The target is an integrase DNA-binding domain-containing protein from Roseomonas mucosa, possibly a single domain of it. Its site spans helices, strands and loops, mixing hydrophobic and charged side chains with exposed backbone.

Target: MKVRALLAKGEAKRTSDGGNLYLVVTGPETGNWALRYMREGKAREMGLGAAVLDGRGAGLTLAEARDEAARLVRILRDGGDPLAVWIGME

Starting antibody Fv: VH: EVQLVESGGGLVQPGGSLRLSCAASGFTFSRFPMNWVRQAPGKGLEWVANIQTDGKRKYYVDSVRGRFTISRDNAKNSLYLQMNSLRAEDTAVYYCARFSIEEKKKKKNGGTYWGQGTLVTVSS VL: DIQMTQSPSTLSASVGDRVTITCRASQSVDEYLAWYQQKPRKAPKLLIYKASSLKSGVPSRFSGSGSGTEFTLTISSLQPDDFATYYCQQLNNYPLTFGGGTKVEIK

H: and L: mark the binder's heavy and light chains, each numbered sequentially; unprefixed residues are the target's. Each candidate is compared with the template, the best design so far. All structures and binding effects are computed and would need experimental testing.

## Candidate 1

Is P to N at position H:33, with L to M at position L:96, likely to harm binding?

Result: No, the predicted benefit is large, and this becomes the template. H:N33 keeps proline's packing against I87 and G88 and adds hydrogen bonds to the backbone of V85, W86 and G88. Unlike proline, asparagine has hydrogen-bond donors, which plausibly suit this exposed backbone. L:M96 still rests on I87.

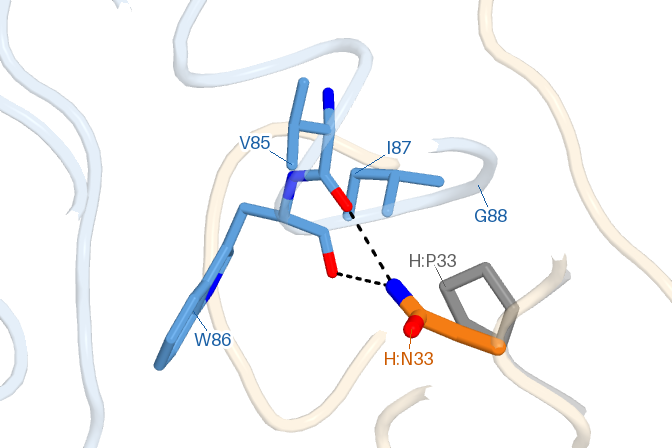
P to N at H:33 beside V85–G88, with the old side chain gray, the new orange and target residues blue. Here and below, any dashes link polar atoms that lie close in one sampled model; only those that persist from model to model count as bonds in the text.

## Candidate 2

Is Y to V at position H:59, with N to Q at position L:93, a gain or a loss?

Result: Seemingly a loss. Valine gives up tyrosine's packing on L60 and W86. L:Q93 still touches G47, but neighboring L:Y94 loses its backbone hydrogen bond there. Either change could be responsible.

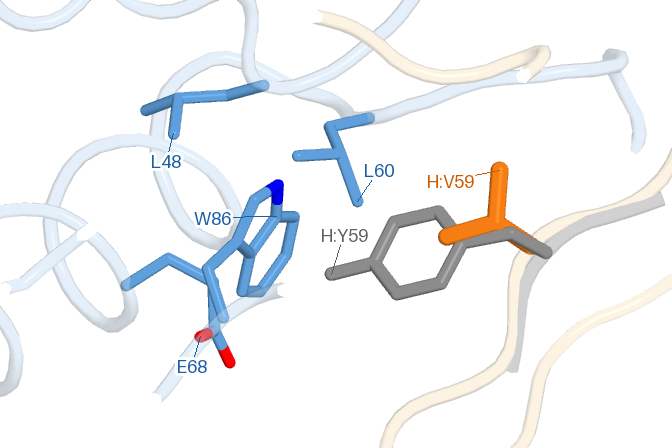
Y to V at H:59, with L60, E68 and W86.

## Candidate 3

With R to G at position H:31 and F to Y at position H:99, would binding remain the same?

Result: No, it is predicted to decrease. Backbone hydrogen bonds from H:31 to E90 and H:N33 to G88 disappear, perhaps because glycine loosens the loop. Both rings at H:99 only graze the target.

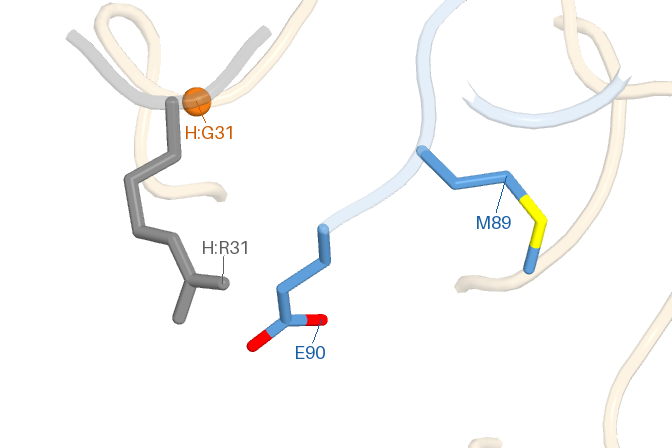
R to G at H:31, with M89 and E90.

## Candidate 4

Is N to S at position L:93, with Y to M at position L:94, deleterious?

Result: No, it is predicted to be advantageous and becomes the template. Little serine adds a hydrogen bond to G47's backbone, which may explain the gain. Methionine keeps the G47 backbone bond and W86 packing, though tyrosine's W86 hydrogen bond and I87 contact go.

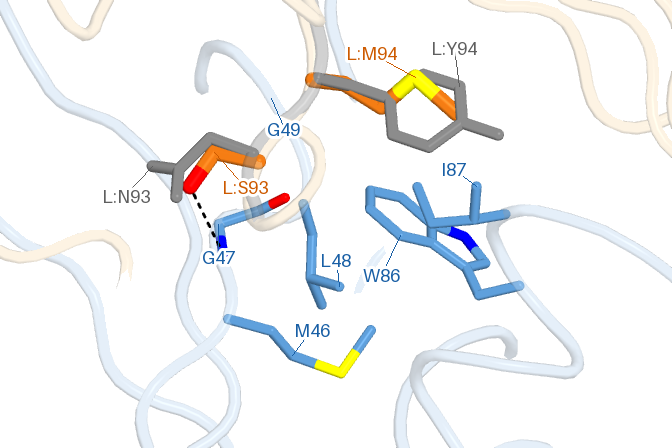
N to S at L:93 and Y to M at L:94, with G47, W86 and I87.

## Candidate 5

Should I expect Y to V at position H:59, with S to A at position H:100, to alter binding?

Result: No, predicted binding stays intact. Valine loses the L60 contact and W86 hydrogen bond, but this time packs against W86. H:100 remains peripheral. Tyrosine therefore seems dispensable in this setting.

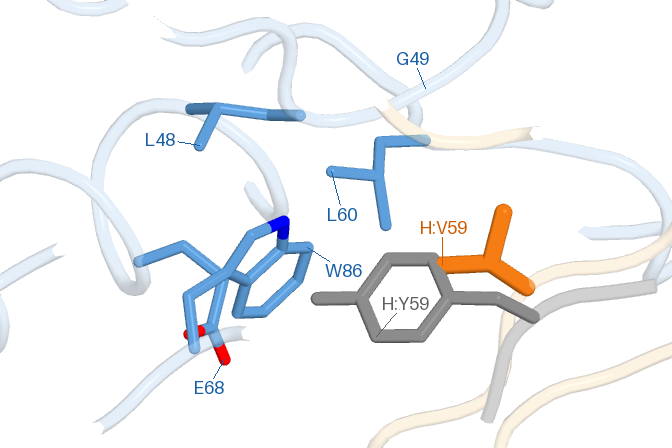
Y to V at H:59, with L60, E68 and W86.

## Candidate 6

What do R to D at position H:57 and Y to L at position H:59 do to affinity?

Result: They lower predicted affinity. Aspartate replaces arginine's salt bridge to E68 with like charges side by side, a probable penalty. Leucine touches G59 and L60 but loses W86.

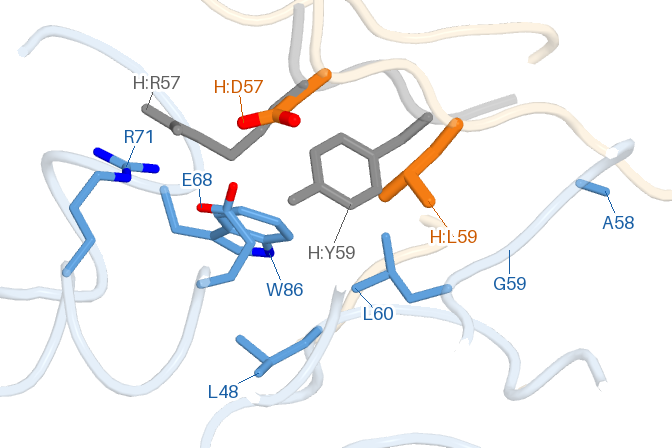
R to D at H:57 and Y to L at H:59, with L60, E68 and W86.

## Candidate 7

Are F to Y at position H:32, Q to K at position H:52 and T to P at position H:53 likely to be harmful?

Result: No, they are likely beneficial, and this becomes the template. Lysine drops glutamine's bond to R71 but keeps the one to W86's backbone and lays its long chain against W86. Proline gains packing on E90, while H:Y32 stays on M89. The extra packing may explain the shared gain.

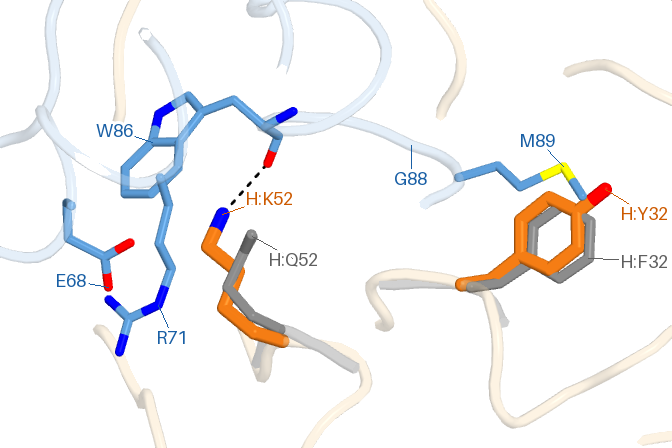
Q to K at H:52 and F to Y at H:32, with R71, W86 and M89.

## Candidate 8

Do Y to F at position H:32, L to I at position L:91 and M to G at position L:94 make a gain or a loss?

Result: Seemingly a loss. Glycine keeps the G47 backbone bond but has no side chain to cover W86, the likeliest cost. H:F32 still meets M89, and L:91 remains marginal.

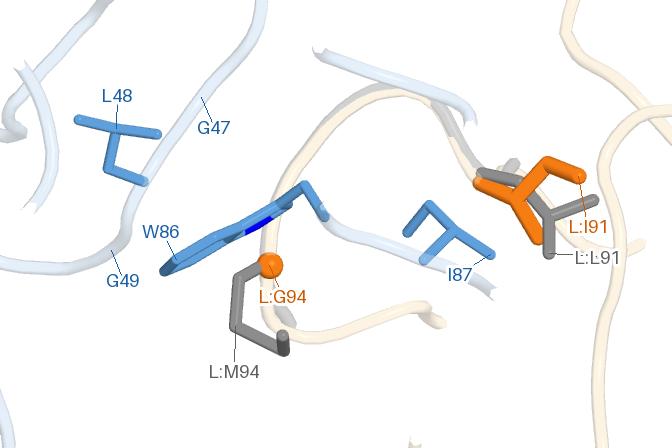
M to G at L:94 and L to I at L:91, with G47, W86 and I87.

## Candidate 9

If Y to R at position H:32 and Y to W at position H:59 were the only differences, would binding remain the same?

Result: Yes, approximately, in the prediction; the template stays. Arginine also packs on M89. Tryptophan retains L60 and W86 and touches E68, trading the E68 hydrogen bond for one to L48's backbone.

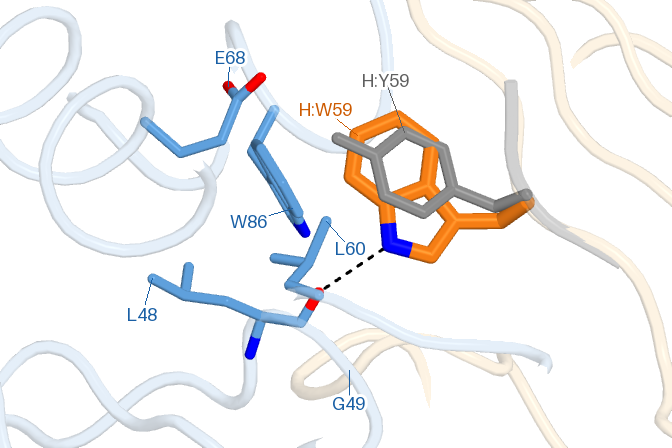
Y to W at H:59, with L48, L60, E68 and W86.

## Candidate 10

Is R to P at position H:31, with Y to E at position H:32, deleterious?

Result: No, it is predicted to be neutral. Both still pack on M89, and proline preserves the E90 backbone bond that glycine lost. Loop shape may matter more here than charge.

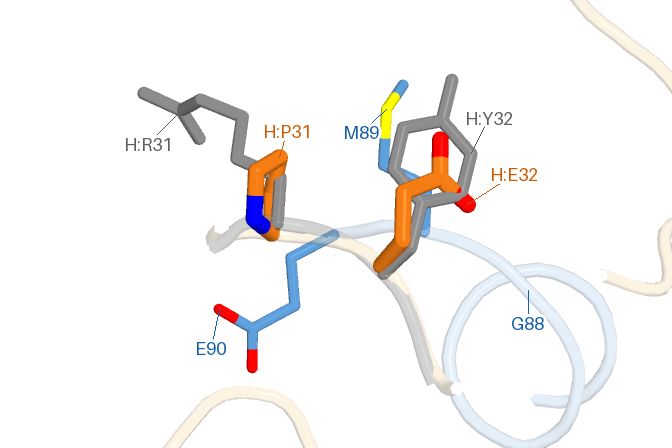
R to P at H:31 and Y to E at H:32, with G88–E90.

## Candidate 11

Should I expect N to H at position H:33, Y to T at position H:59 and S to G at position L:93 to leave binding intact?

Result: No, expect a change for the worse. Histidine keeps bonding to the target backbone and adds E90. However, threonine abandons L60, E68 and W86, glycine loses serine's G47 bond, and H:K52 leaves W86. These losses probably outweigh the additions.

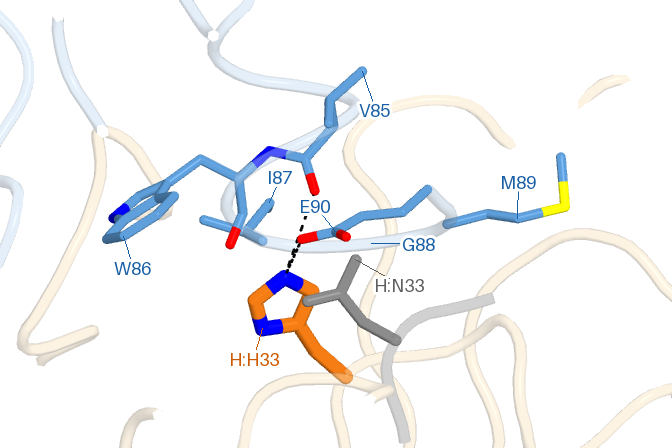
N to H at H:33, with V85–E90.

## Candidate 12

What do E to Q at position L:31 and N to R at position L:92 do to affinity?

Result: Predicted affinity falls. Arginine gains a salt bridge to E45, but neutral glutamine only hydrogen-bonds to R44. L:D30 also loses its R44 salt bridge, and L:Y32 its R44 packing. One new charge pair apparently cannot repay this.

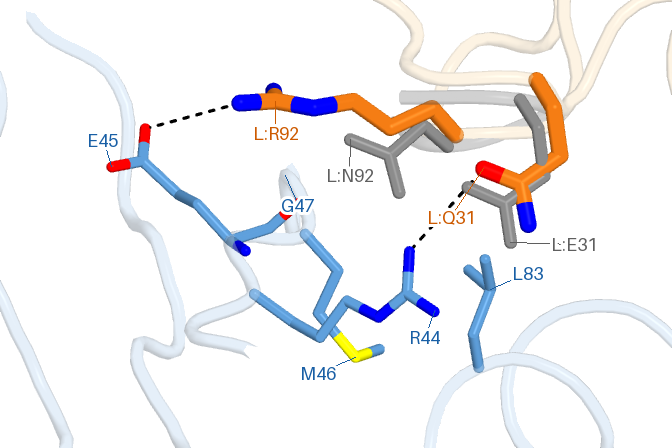
E to Q at L:31 and N to R at L:92, with R44 and E45.

## Candidate 13

Is K to Q at position H:52, with R to W at position H:57, likely to be harmful?

Result: Yes, the predicted harm is large. Tryptophan spreads over L60, E64, D67 and E68 and hydrogen-bonds to E68, but forfeits arginine's salt bridges to E68 and E90. This acidic patch seems to prefer positive charge. Glutamine regains R71 but loses the W86 packing.

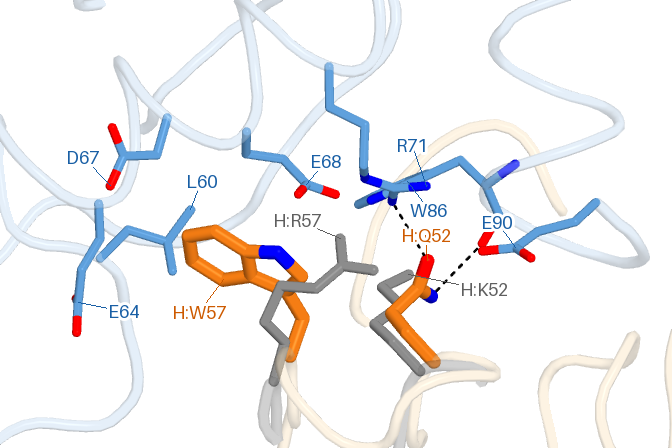
K to Q at H:52 and R to W at H:57, with E68, R71, W86 and E90.

## Candidate 14

Is K to Y at position H:52, with S to L at position L:93, a gain or a loss?

Result: Seemingly a large loss. No reliable bound arrangement emerges, so contacts cannot explain it. Bulkier residues might crowd W86 and G47, where lysine and serine sat, but that is conjecture.

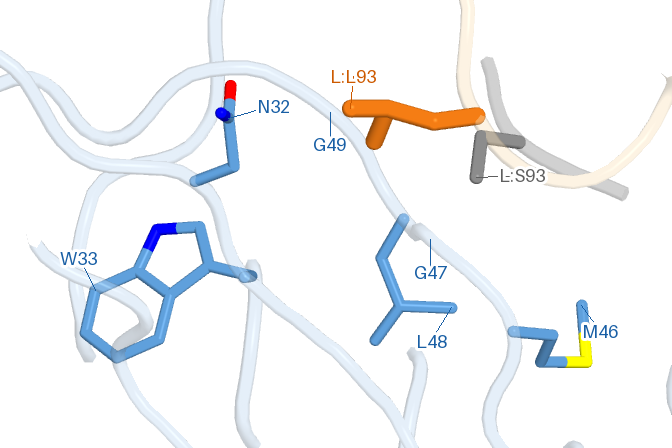
S to L at L:93, with M46–G49.

## Candidate 15

With Y to D at position H:32, N to T at position H:33 and R to Y at position H:57, would binding remain the same?

Result: No, predicted binding decreases. Aspartate scarcely reaches M89, and threonine keeps only the backbone bond to G88. Tyrosine packs on L60, E64 and E68 without arginine's salt bridges. All three could contribute.

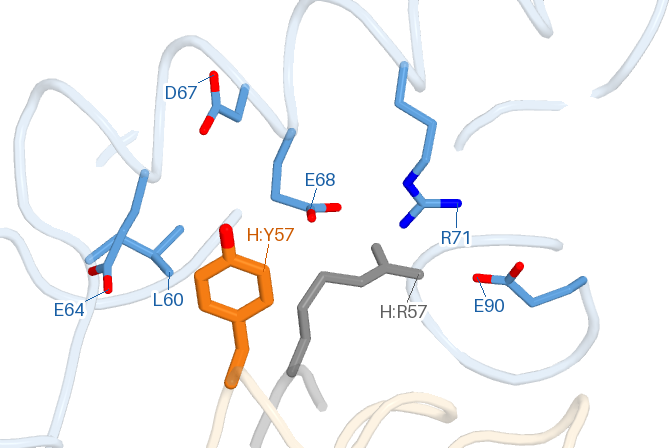
R to Y at H:57, with L60, E64, E68 and E90.

## Candidate 16

Is P to A at position H:53, with E to D at position L:31, deleterious?

Result: Yes, it is predicted to be. Alanine still touches E90, but aspartate loses the R44 salt bridge. It has glutamate's charge with one carbon less, suggesting that reach matters.

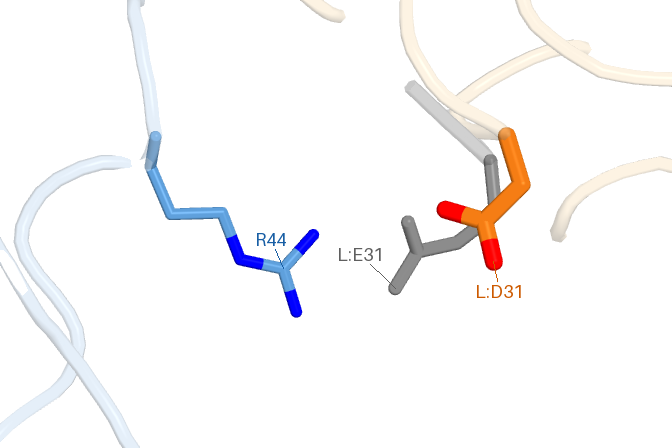
E to D at L:31, with R44.

## Candidate 17

Should I expect I to V at position H:101, with M to L at position L:96, to alter binding?

Result: No, predicted binding holds. Valine loses I87 but keeps L83 and A84, while leucine covers I87 as methionine did. This hints that H:N33 drove the gain in candidate 1.

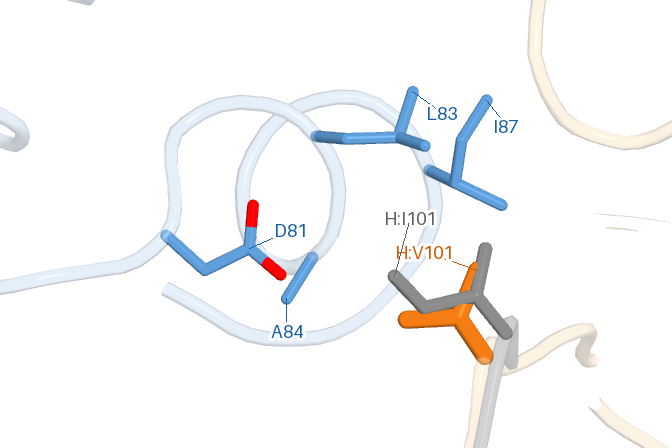
I to V at H:101, with L83, A84 and I87.

## What the target wants

The best design is candidate 7, which carries the changes from candidates 1 and 4 and is predicted to bind far better than the start.

Final sequence: VH: EVQLVESGGGLVQPGGSLRLSCAASGFTFSRYNMNWVRQAPGKGLEWVANIKPDGKRKYYVDSVRGRFTISRDNAKNSLYLQMNSLRAEDTAVYYCARFSIEEKKKKKNGGTYWGQGTLVTVSS VL: DIQMTQSPSTLSASVGDRVTITCRASQSVDEYLAWYQQKPRKAPKLLIYKASSLKSGVPSRFSGSGSGTEFTLTISSLQPDDFATYYCQQLNSMPMTFGGGTKVEIK

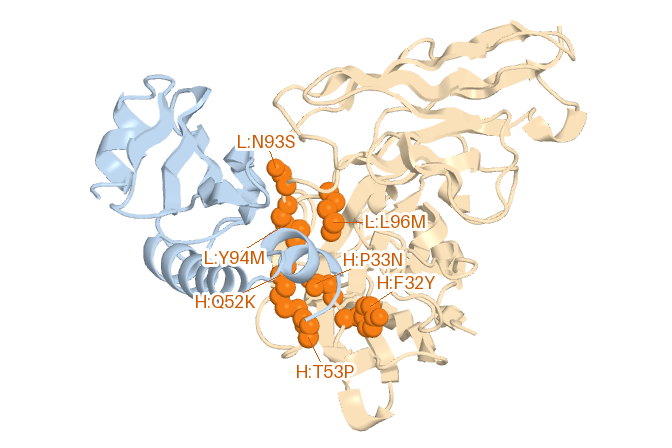
The final complex, with the target pale blue, the binder pale orange and changed side chains as orange spheres.

Because changes came in groups, individual roles are inferred. The predictions favor hydrogen bonds to exposed backbone, from asparagine at H:33 to V85 and G88 and from small, polar serine at L:93 to G47. They favor covering W86 with H:K52 and L:M94, and hydrophobic side chains at H:101 and L:96 against L83, A84 and I87. Preferred charges are arginine at H:57, facing E68 and E90, and acids at L:30 and L:31, facing R44, with the longer glutamate at L:31.

H:32 accepts varied residues that reach M89, and H:59 accepts either tyrosine or tryptophan, with mixed results for smaller residues. The predictions argue against acidic or aromatic replacements at H:57, a shorter or neutral L:31, glycine at H:31, L:93 or L:94, and added bulk at H:52 and L:93 together.